# Nanobody mutations against an ASCH domain-containing protein

The target was an ASCH domain-containing protein, with this sequence: MSKAVLLSIRPNWCKMIWAGMKEVEVRKTRPTLETPFKAYIYCTGHDGWVMKSPKAGVQKMDSRVIGEFTCDKIDKLVHVGMMGSIEPPKLQIVTPDLWYKPADELLQAACLTEAEAEKYLKGGDGYGWHISDLRIYDRPRKLQELTGLRNTRFGMEPVEITRPPQSWGYVREL

The starting nanobody, numbered sequentially rather than by an antibody scheme, was: DVQLVESGGGLVQPGGSLRLSCAASESLSSIRAVAWYRQGPGEQRELVAVIGLYDATIYADSVKGRFTISRDNAKNMVYLLMSNLRPEDTAVYYCNRFHRTPWGQGTQVTVSS

Predicted complex (target, then binder):
Amino acid sequence: MSKAVLLSIRPNWCKMIWAGMKEVEVRKTRPTLETPFKAYIYCTGHDGWVMKSPKAGVQKMDSRVIGEFTCDKIDKLVHVGMMGSIEPPKLQIVTPDLWYKPADELLQAACLTEAEAEKYLKGGDGYGWHISDLRIYDRPRKLQELTGLRNTRFGMEPVEITRPPQSWGYVREL
Amino acid sequence: DVQLVESGGGLVQPGGSLRLSCAASESLSSIRAVAWYRQGPGEQRELVAVIGLYDATIYADSVKGRFTISRDNAKNMVYLLMSNLRPEDTAVYYCNRFHRTPWGQGTQVTVSS
């Protein structure tokens, strides 16, 4: 059984992903899956967003699974302060060798200002999910075309998806 | 490695126009989003404009209505048309993949009477 992730993303951020400008999605948590893993994008809301598909004509994008990508890397984000400074701690990436580096390029790739990132994270840890091999569907899929997965003491079990996840959830790979 | 090379800078009078060019070594569809940045004397680099897939664009507030970013996929070129130039637009202008470093050589734009 191949596990994947379904991400709920608001329309304005979905448009940035679709345009190729947003290459990182920032979340408060990450799956236990090792990278790389498959992720599906559910565009939330009723924004009225349509896309002109070359093969399928005008397509409704909101309230649809609009595409998929490979998450090939996840950066852990932490807040780091300077001793003696009155400035608030700054968001930084934890490197694999346990150093810190600035998150400026990551936040730019996420199409987030520092203020937006702080409003979302509220001083807590974060995870930058890198988007690679993005595929936007010619015909966006309905949520019910995916099968959810629930972890039980007997392993992962399929479940019907009746509503989008609040942030993200496990699904069977299509 | 993708290479992006800037050109078209020069000296121009206030209120004038100038078009910068950004030549890409690969197709613009594989590059996805290209940005123009600028750095004035003693200043930090700032984002000027971005163009992505499907002609999606973003402009810094300081240049909205005056600058236009565009692309020519057949020529692998990104352009920045700068109109109604002001002395504060004087800077070295760089094009690169959006959110990437290091910068290239850049092209100098000087706005002076």

All structures and binding effects described here were predicted by computation, and none was measured.

## CDR2 and CDR3 around the target's Met21

The first design, V50L in CDR2, was predicted to bind far worse than the starting nanobody. The binder's Val50 had packed against the target's Met21, whereas the leucine variant had no reliable docking position. Leucine may have reached too far for this spot. The starting sequence remained the template, the best design so far, on which each new mutation was made.

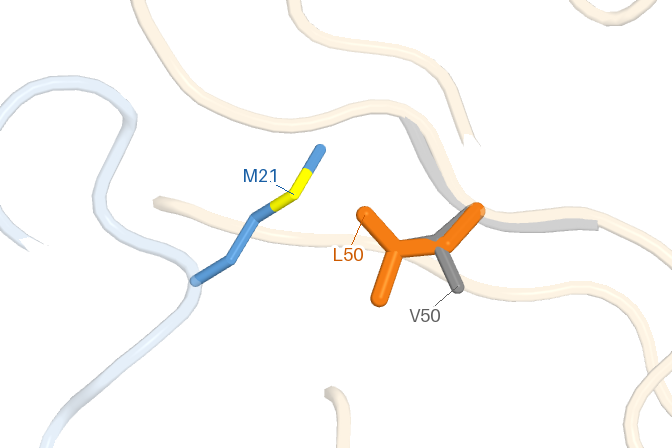
V50L laid onto the earlier pose near the target's Met21, with the old side chain gray, the new one orange and target residues blue. Here and below, any dashes link polar atoms that lie close in one sampled model; a bond that most other predictions lack is treated as absent in the text.

A56M, also in CDR2, was predicted to bind better and became the template. Alanine had only grazed the target's Ala19 and Met21, while methionine rested against both and reached Lys15. The larger nonpolar side chain probably covered surface that alanine had left exposed.

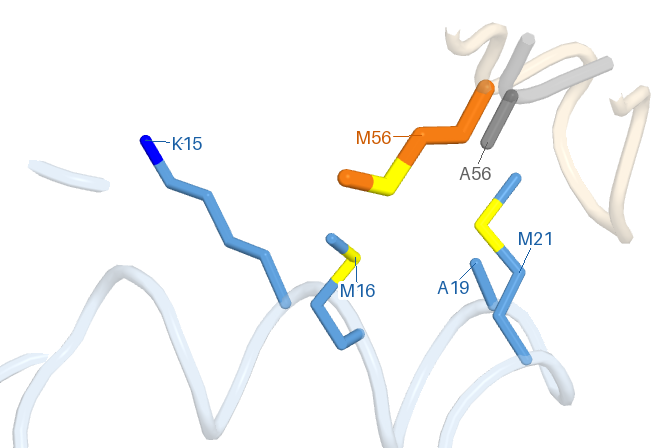
A56M with the target's Lys15, Met16, Ala19 and Met21.

In CDR3, H99Y was predicted to be very harmful. Histidine had hydrogen-bonded to the backbone of the target's Met21 and Gln108 and packed on Gln108 and Ala109. Tyrosine kept Ala109 and reached Glu105 but made neither bond. New packing by the binder's Tyr54 and Phe98 apparently could not compensate.

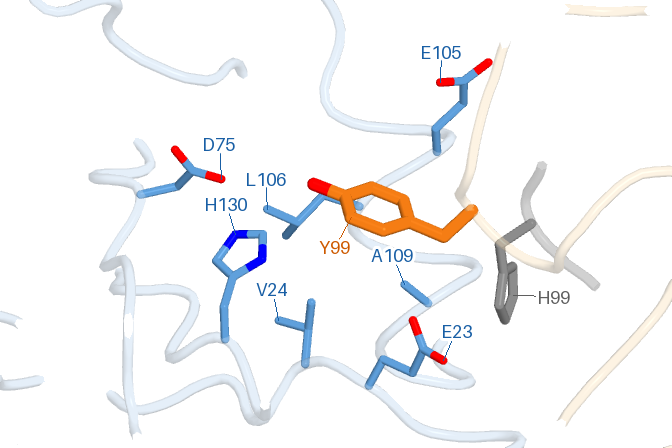
H99Y among target residues including Glu23, Glu105 and Ala109.

The next design combined I58K in CDR2 with F98H in CDR3 and was predicted to bind better. The binder's Ile58 had lain against the target's Met16 and Met21. Lysine kept Met16, packed on Cys111, hydrogen-bonded to its backbone and formed a salt bridge with Glu116. At binder position 98, histidine exchanged phenylalanine's packing on Met21 for hydrogen bonds to the backbone of Met21 and Gln108. The binder's Leu47 and Tyr54 also picked up contacts with the target's Gln108 and Ala19, respectively. Both mutations entered the template, though their separate contributions were unknown.

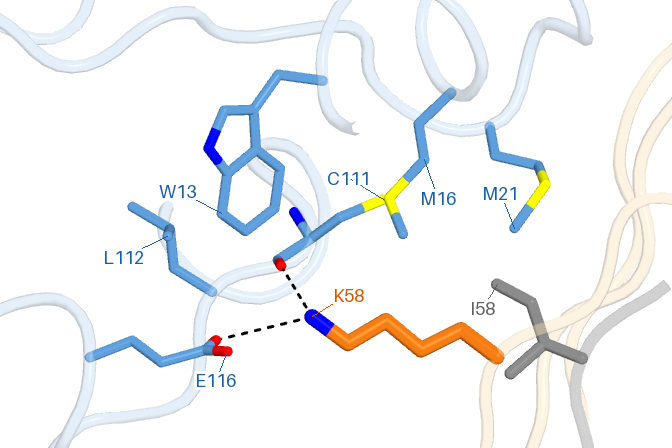
I58K with nearby target residues, including Met16, Cys111 and Glu116.

## The CDR2 loop and the target's Trp18 and Ala19

Y54W was predicted to bind much worse. Tryptophan lay against the target's Trp18 and Ala19 just as tyrosine had, so the contacts did not explain the drop.

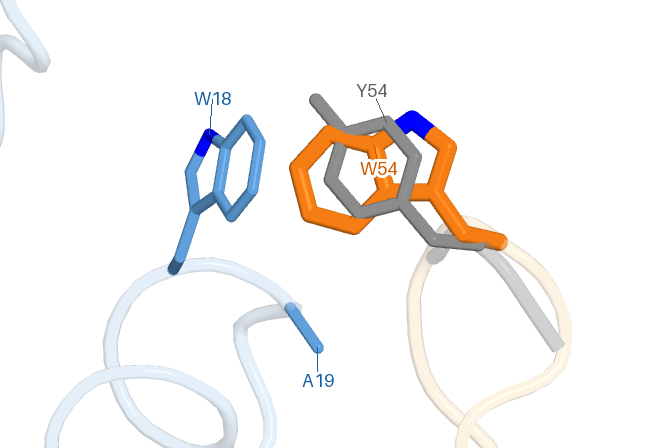
Y54W beside the target's Trp18 and Ala19.

For I51F, the prediction was also far worse binding. Isoleucine had only brushed the target's Met21, and phenylalanine made no consistent target contact. Further along, the binder's Lys58 lost its hydrogen bond to the target's Cys111 and its salt bridge with Glu116. The ring may have acted indirectly, by disturbing how CDR2 sat on the nanobody.

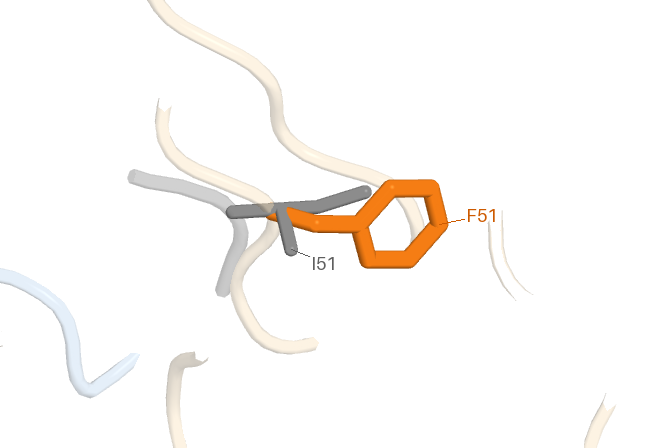
I51F, with no target residue close enough to be drawn.

G52W was predicted to be severely harmful. The binder's Gly52 had sat at the edge of contact with the target's Ala19 and Met21, and with tryptophan there the complex could not be modelled with confidence. Light contact by a glycine need not mean there is space for a side chain.

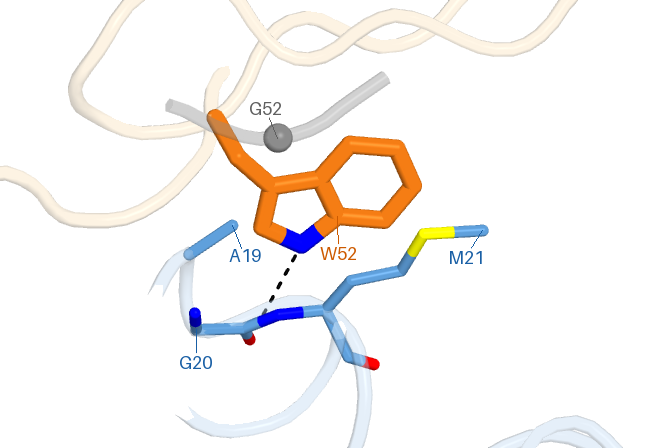
G52W near the target's Ala19, Gly20 and Met21.

L53F was predicted to bind far worse as well. Phenylalanine preserved leucine's packing on the target's Ala19 and the backbone-to-backbone hydrogen bond with it. The binder's Met56 lost the target's Lys15, while its Arg32 gained a salt bridge with Glu23. These mixed changes gave no clear reason for so large a loss.

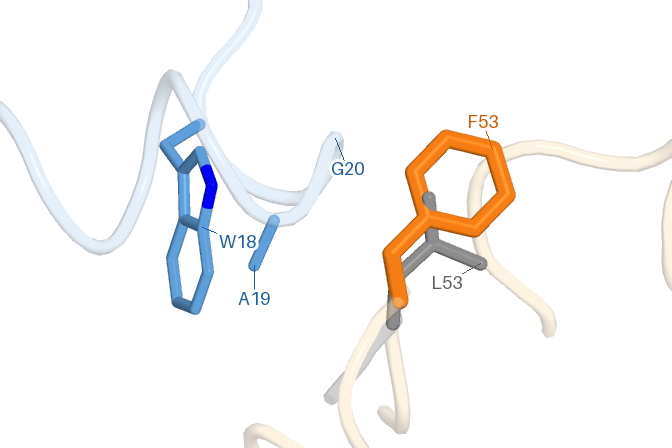
L53F with the target's Trp18, Ala19 and Gly20.

With Y54R, predicted binding was much worse. Arginine still packed on the target's Trp18 and added a hydrogen bond to its backbone, but gave up tyrosine's contact with Ala19. The binder's Lys58 also lost its packing on the target's Cys111 and its salt bridge with Glu116. A flexible, charged chain seemed a poor substitute for tyrosine's ring on this nonpolar patch.

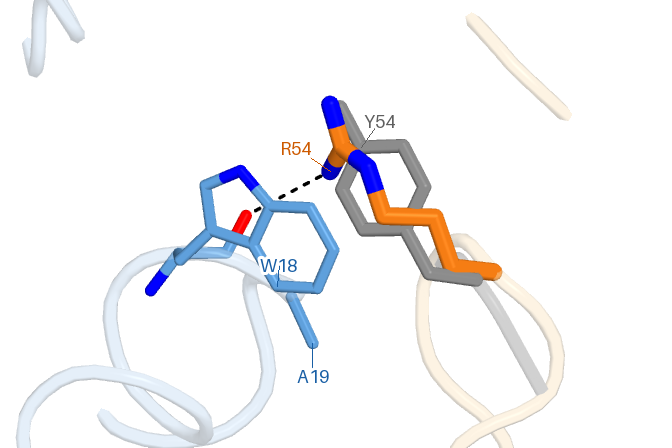
Y54R beside the target's Trp18 and Ala19.

A design pairing V50I with Y54R was predicted to bind far worse than the template. Isoleucine packed on the target's Met21 as valine had, and arginine repeated its contacts with Trp18. The binder's Arg32 gained a salt bridge with the target's Glu23, but Lys58 suffered the same losses and Leu47 left the target's Gln108. Since Y54R alone had been predicted to be very harmful, V50I could not be judged.

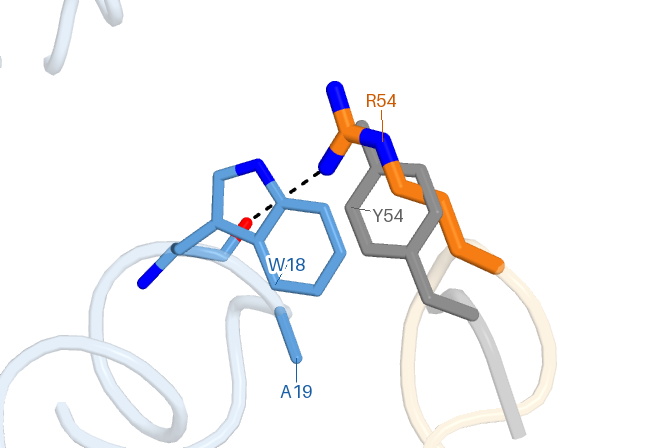
Y54R in the double mutant, with the target's Trp18 and Ala19.

G52E was predicted to be strongly harmful. Glycine's light touch on the target's Ala19 and Met21 gave way to a complex with no dependable arrangement. That glutamate and tryptophan fared alike suggested a limit on space or backbone shape, more than a problem of charge.

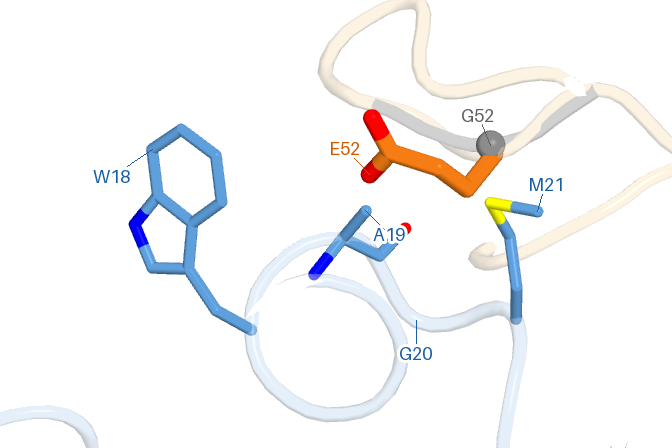
G52E laid onto the earlier pose, near the target's Trp18, Ala19, Gly20 and Met21.

M56V was predicted to bind better and was carried forward as the template. Valine kept methionine's contacts with the target's Ala19 and Met21 and traded Lys15 for Trp18. The binder's His99 gained packing on the target's Gln108, while Leu47 lost it and Lys58 stopped packing on Cys111. A compact, branched side chain plausibly fitted this nonpolar patch more snugly than either tiny alanine or flexible methionine.

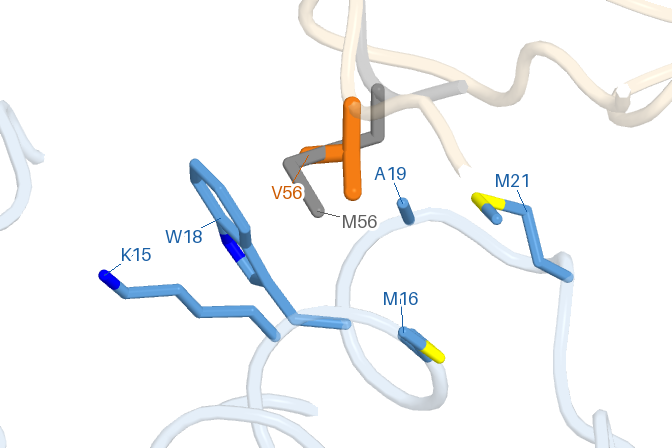
M56V with the target's Lys15, Met16, Trp18, Ala19 and Met21.

On this template, Y54K was predicted to bind much worse. Like arginine, lysine held on to the target's Trp18 and lost Ala19. The binder's Lys58 regained packing on the target's Cys111, but His99 lost its packing on Gln108. Together with the tryptophan result, this suggested that tyrosine's particular size and shape mattered, beyond simply being aromatic.

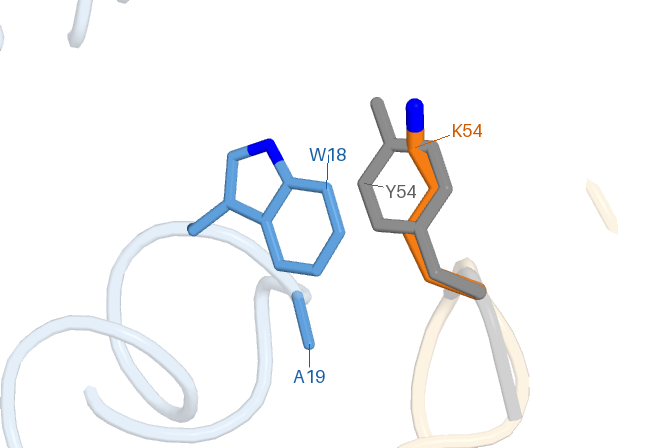
Y54K beside the target's Trp18 and Ala19.

G52Y was predicted to be very harmful. Where glycine had skimmed the target's Ala19 and Met21, tyrosine left the nanobody without a convincing placement, again consistent with too little room.

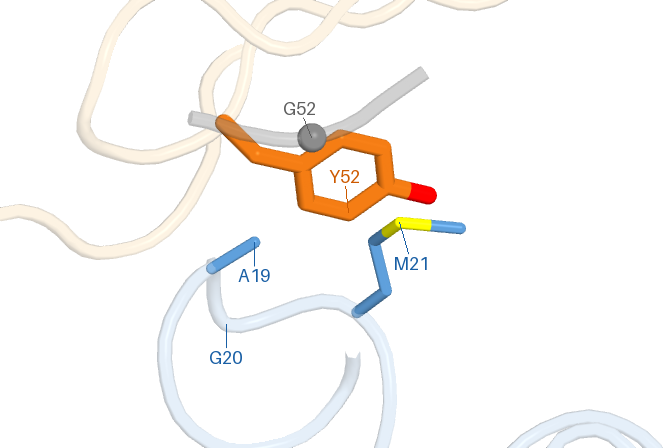
G52Y near the target's Ala19, Gly20 and Met21.

G52A and V56D together were predicted to bind far worse, and no trustworthy complex emerged. Even a methyl group might have crowded binder position 52. Equally, aspartate put a charge where valine had packed on the target's Trp18, Ala19 and Met21. Either mutation could have been responsible.

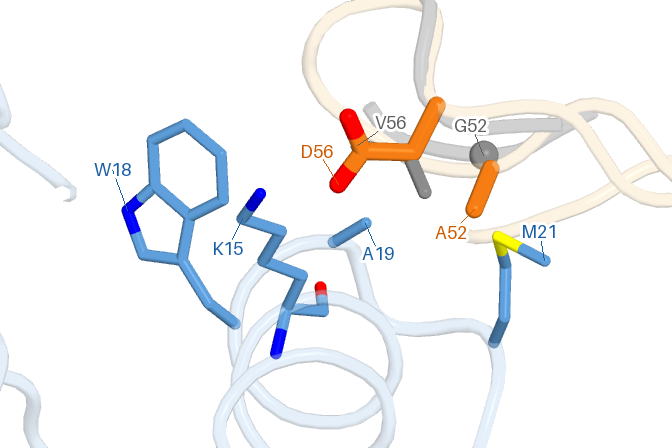
V56D and G52A laid onto the earlier pose, with the target's Lys15, Trp18, Ala19 and Met21.

I51Y was predicted to bind much worse. Isoleucine's marginal contact with the target's Met21 disappeared, and tyrosine found no lasting partner. Target contacts explained little here, although the similar result with phenylalanine hinted that the nanobody itself accommodated a ring poorly.

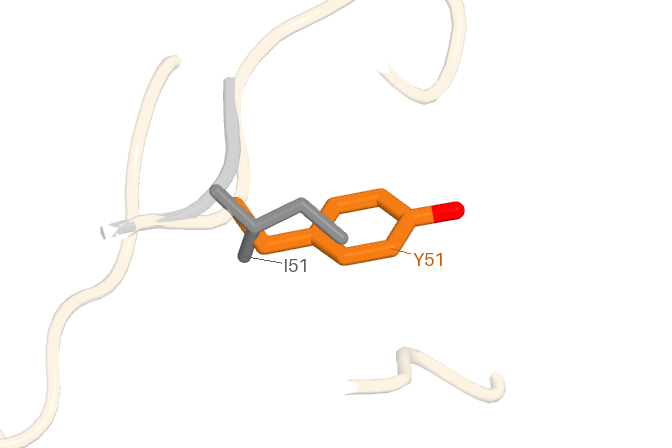
I51Y, with no target residue within drawing range.

## CDR1, CDR2 and the target's glutamates

In CDR1, A33K was predicted to be highly harmful. Alanine had simply packed on the target's Met21. Lysine packed on Gly20, Met21 and Glu23, hydrogen-bonded to the Met21 backbone and formed a salt bridge with Glu23. However, the binder's Arg100 lost its own bridge to Glu23, His98 lost its hydrogen bond to the target's Gln108, and His99 lost its packing there. Lysine seemed to have won its contacts by displacing CDR3.

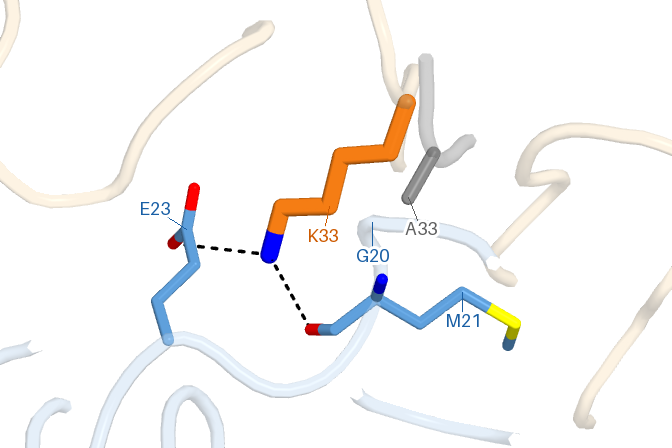
A33K with the target's Gly20, Met21 and Glu23.

The charge reversal K58E was predicted to bind far worse. Glutamate packed on the target's Met16 and Met21 but lost lysine's hydrogen bond to the Cys111 backbone and its salt bridge with Glu116. A carboxylate cannot donate that bond and would probably be repelled by Glu116.

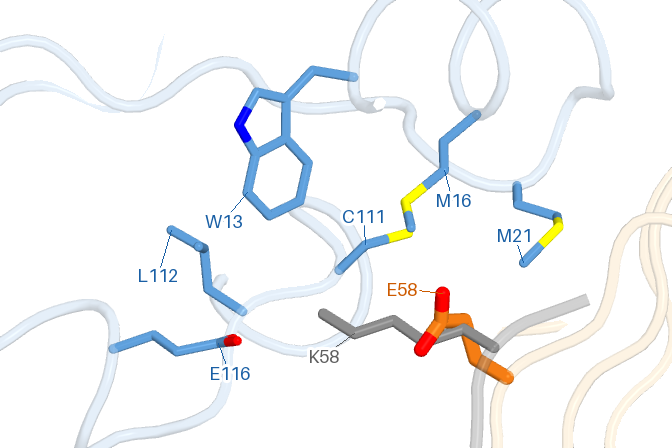
K58E with nearby target residues, including Met16, Met21, Cys111 and Glu116.

## The interface as a whole

The best design overall carried A56V, I58K and F98H. It was predicted to bind far better than the starting nanobody, with a confidently modelled interface.

Its sequence was: DVQLVESGGGLVQPGGSLRLSCAASESLSSIRAVAWYRQGPGEQRELVAVIGLYDVTKYADSVKGRFTISRDNAKNMVYLLMSNLRPEDTAVYYCNRHHRTPWGQGTQVTVSS

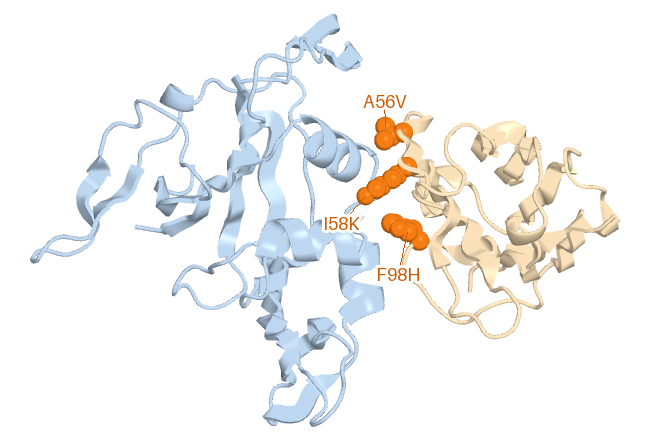
The whole final complex, with the target pale blue, the binder pale orange and side chains that differ from the start shown as orange spheres.

The predictions favored a close, nonpolar fit over the target's Trp18, Ala19 and Met21. The binder's Ala33, Val50 and Val56 surrounded Met21, Tyr54 and Val56 covered Trp18 and Ala19, and Leu53 packed on Ala19 while bonding to it through the backbone. Gly52 and Ile51 were best left alone despite their slight contact.

Around that patch, the predictions favored hydrogen-bonding and positively charged side chains. The binder's Lys58 reached the target's Cys111 backbone and Glu116, and His98 bonded to the backbone of Met21 and Gln108. The target's Glu23 formed salt bridges with the binder's Arg32 and Arg100 and a hydrogen bond with His99, while framework Tyr37 bonded to the target's Gln108.

The changes to avoid, by these predictions, were leucine at binder position 50, added bulk at 51 to 54, a long basic side chain at 33 or 54, tyrosine at 99 and a negative charge at 58.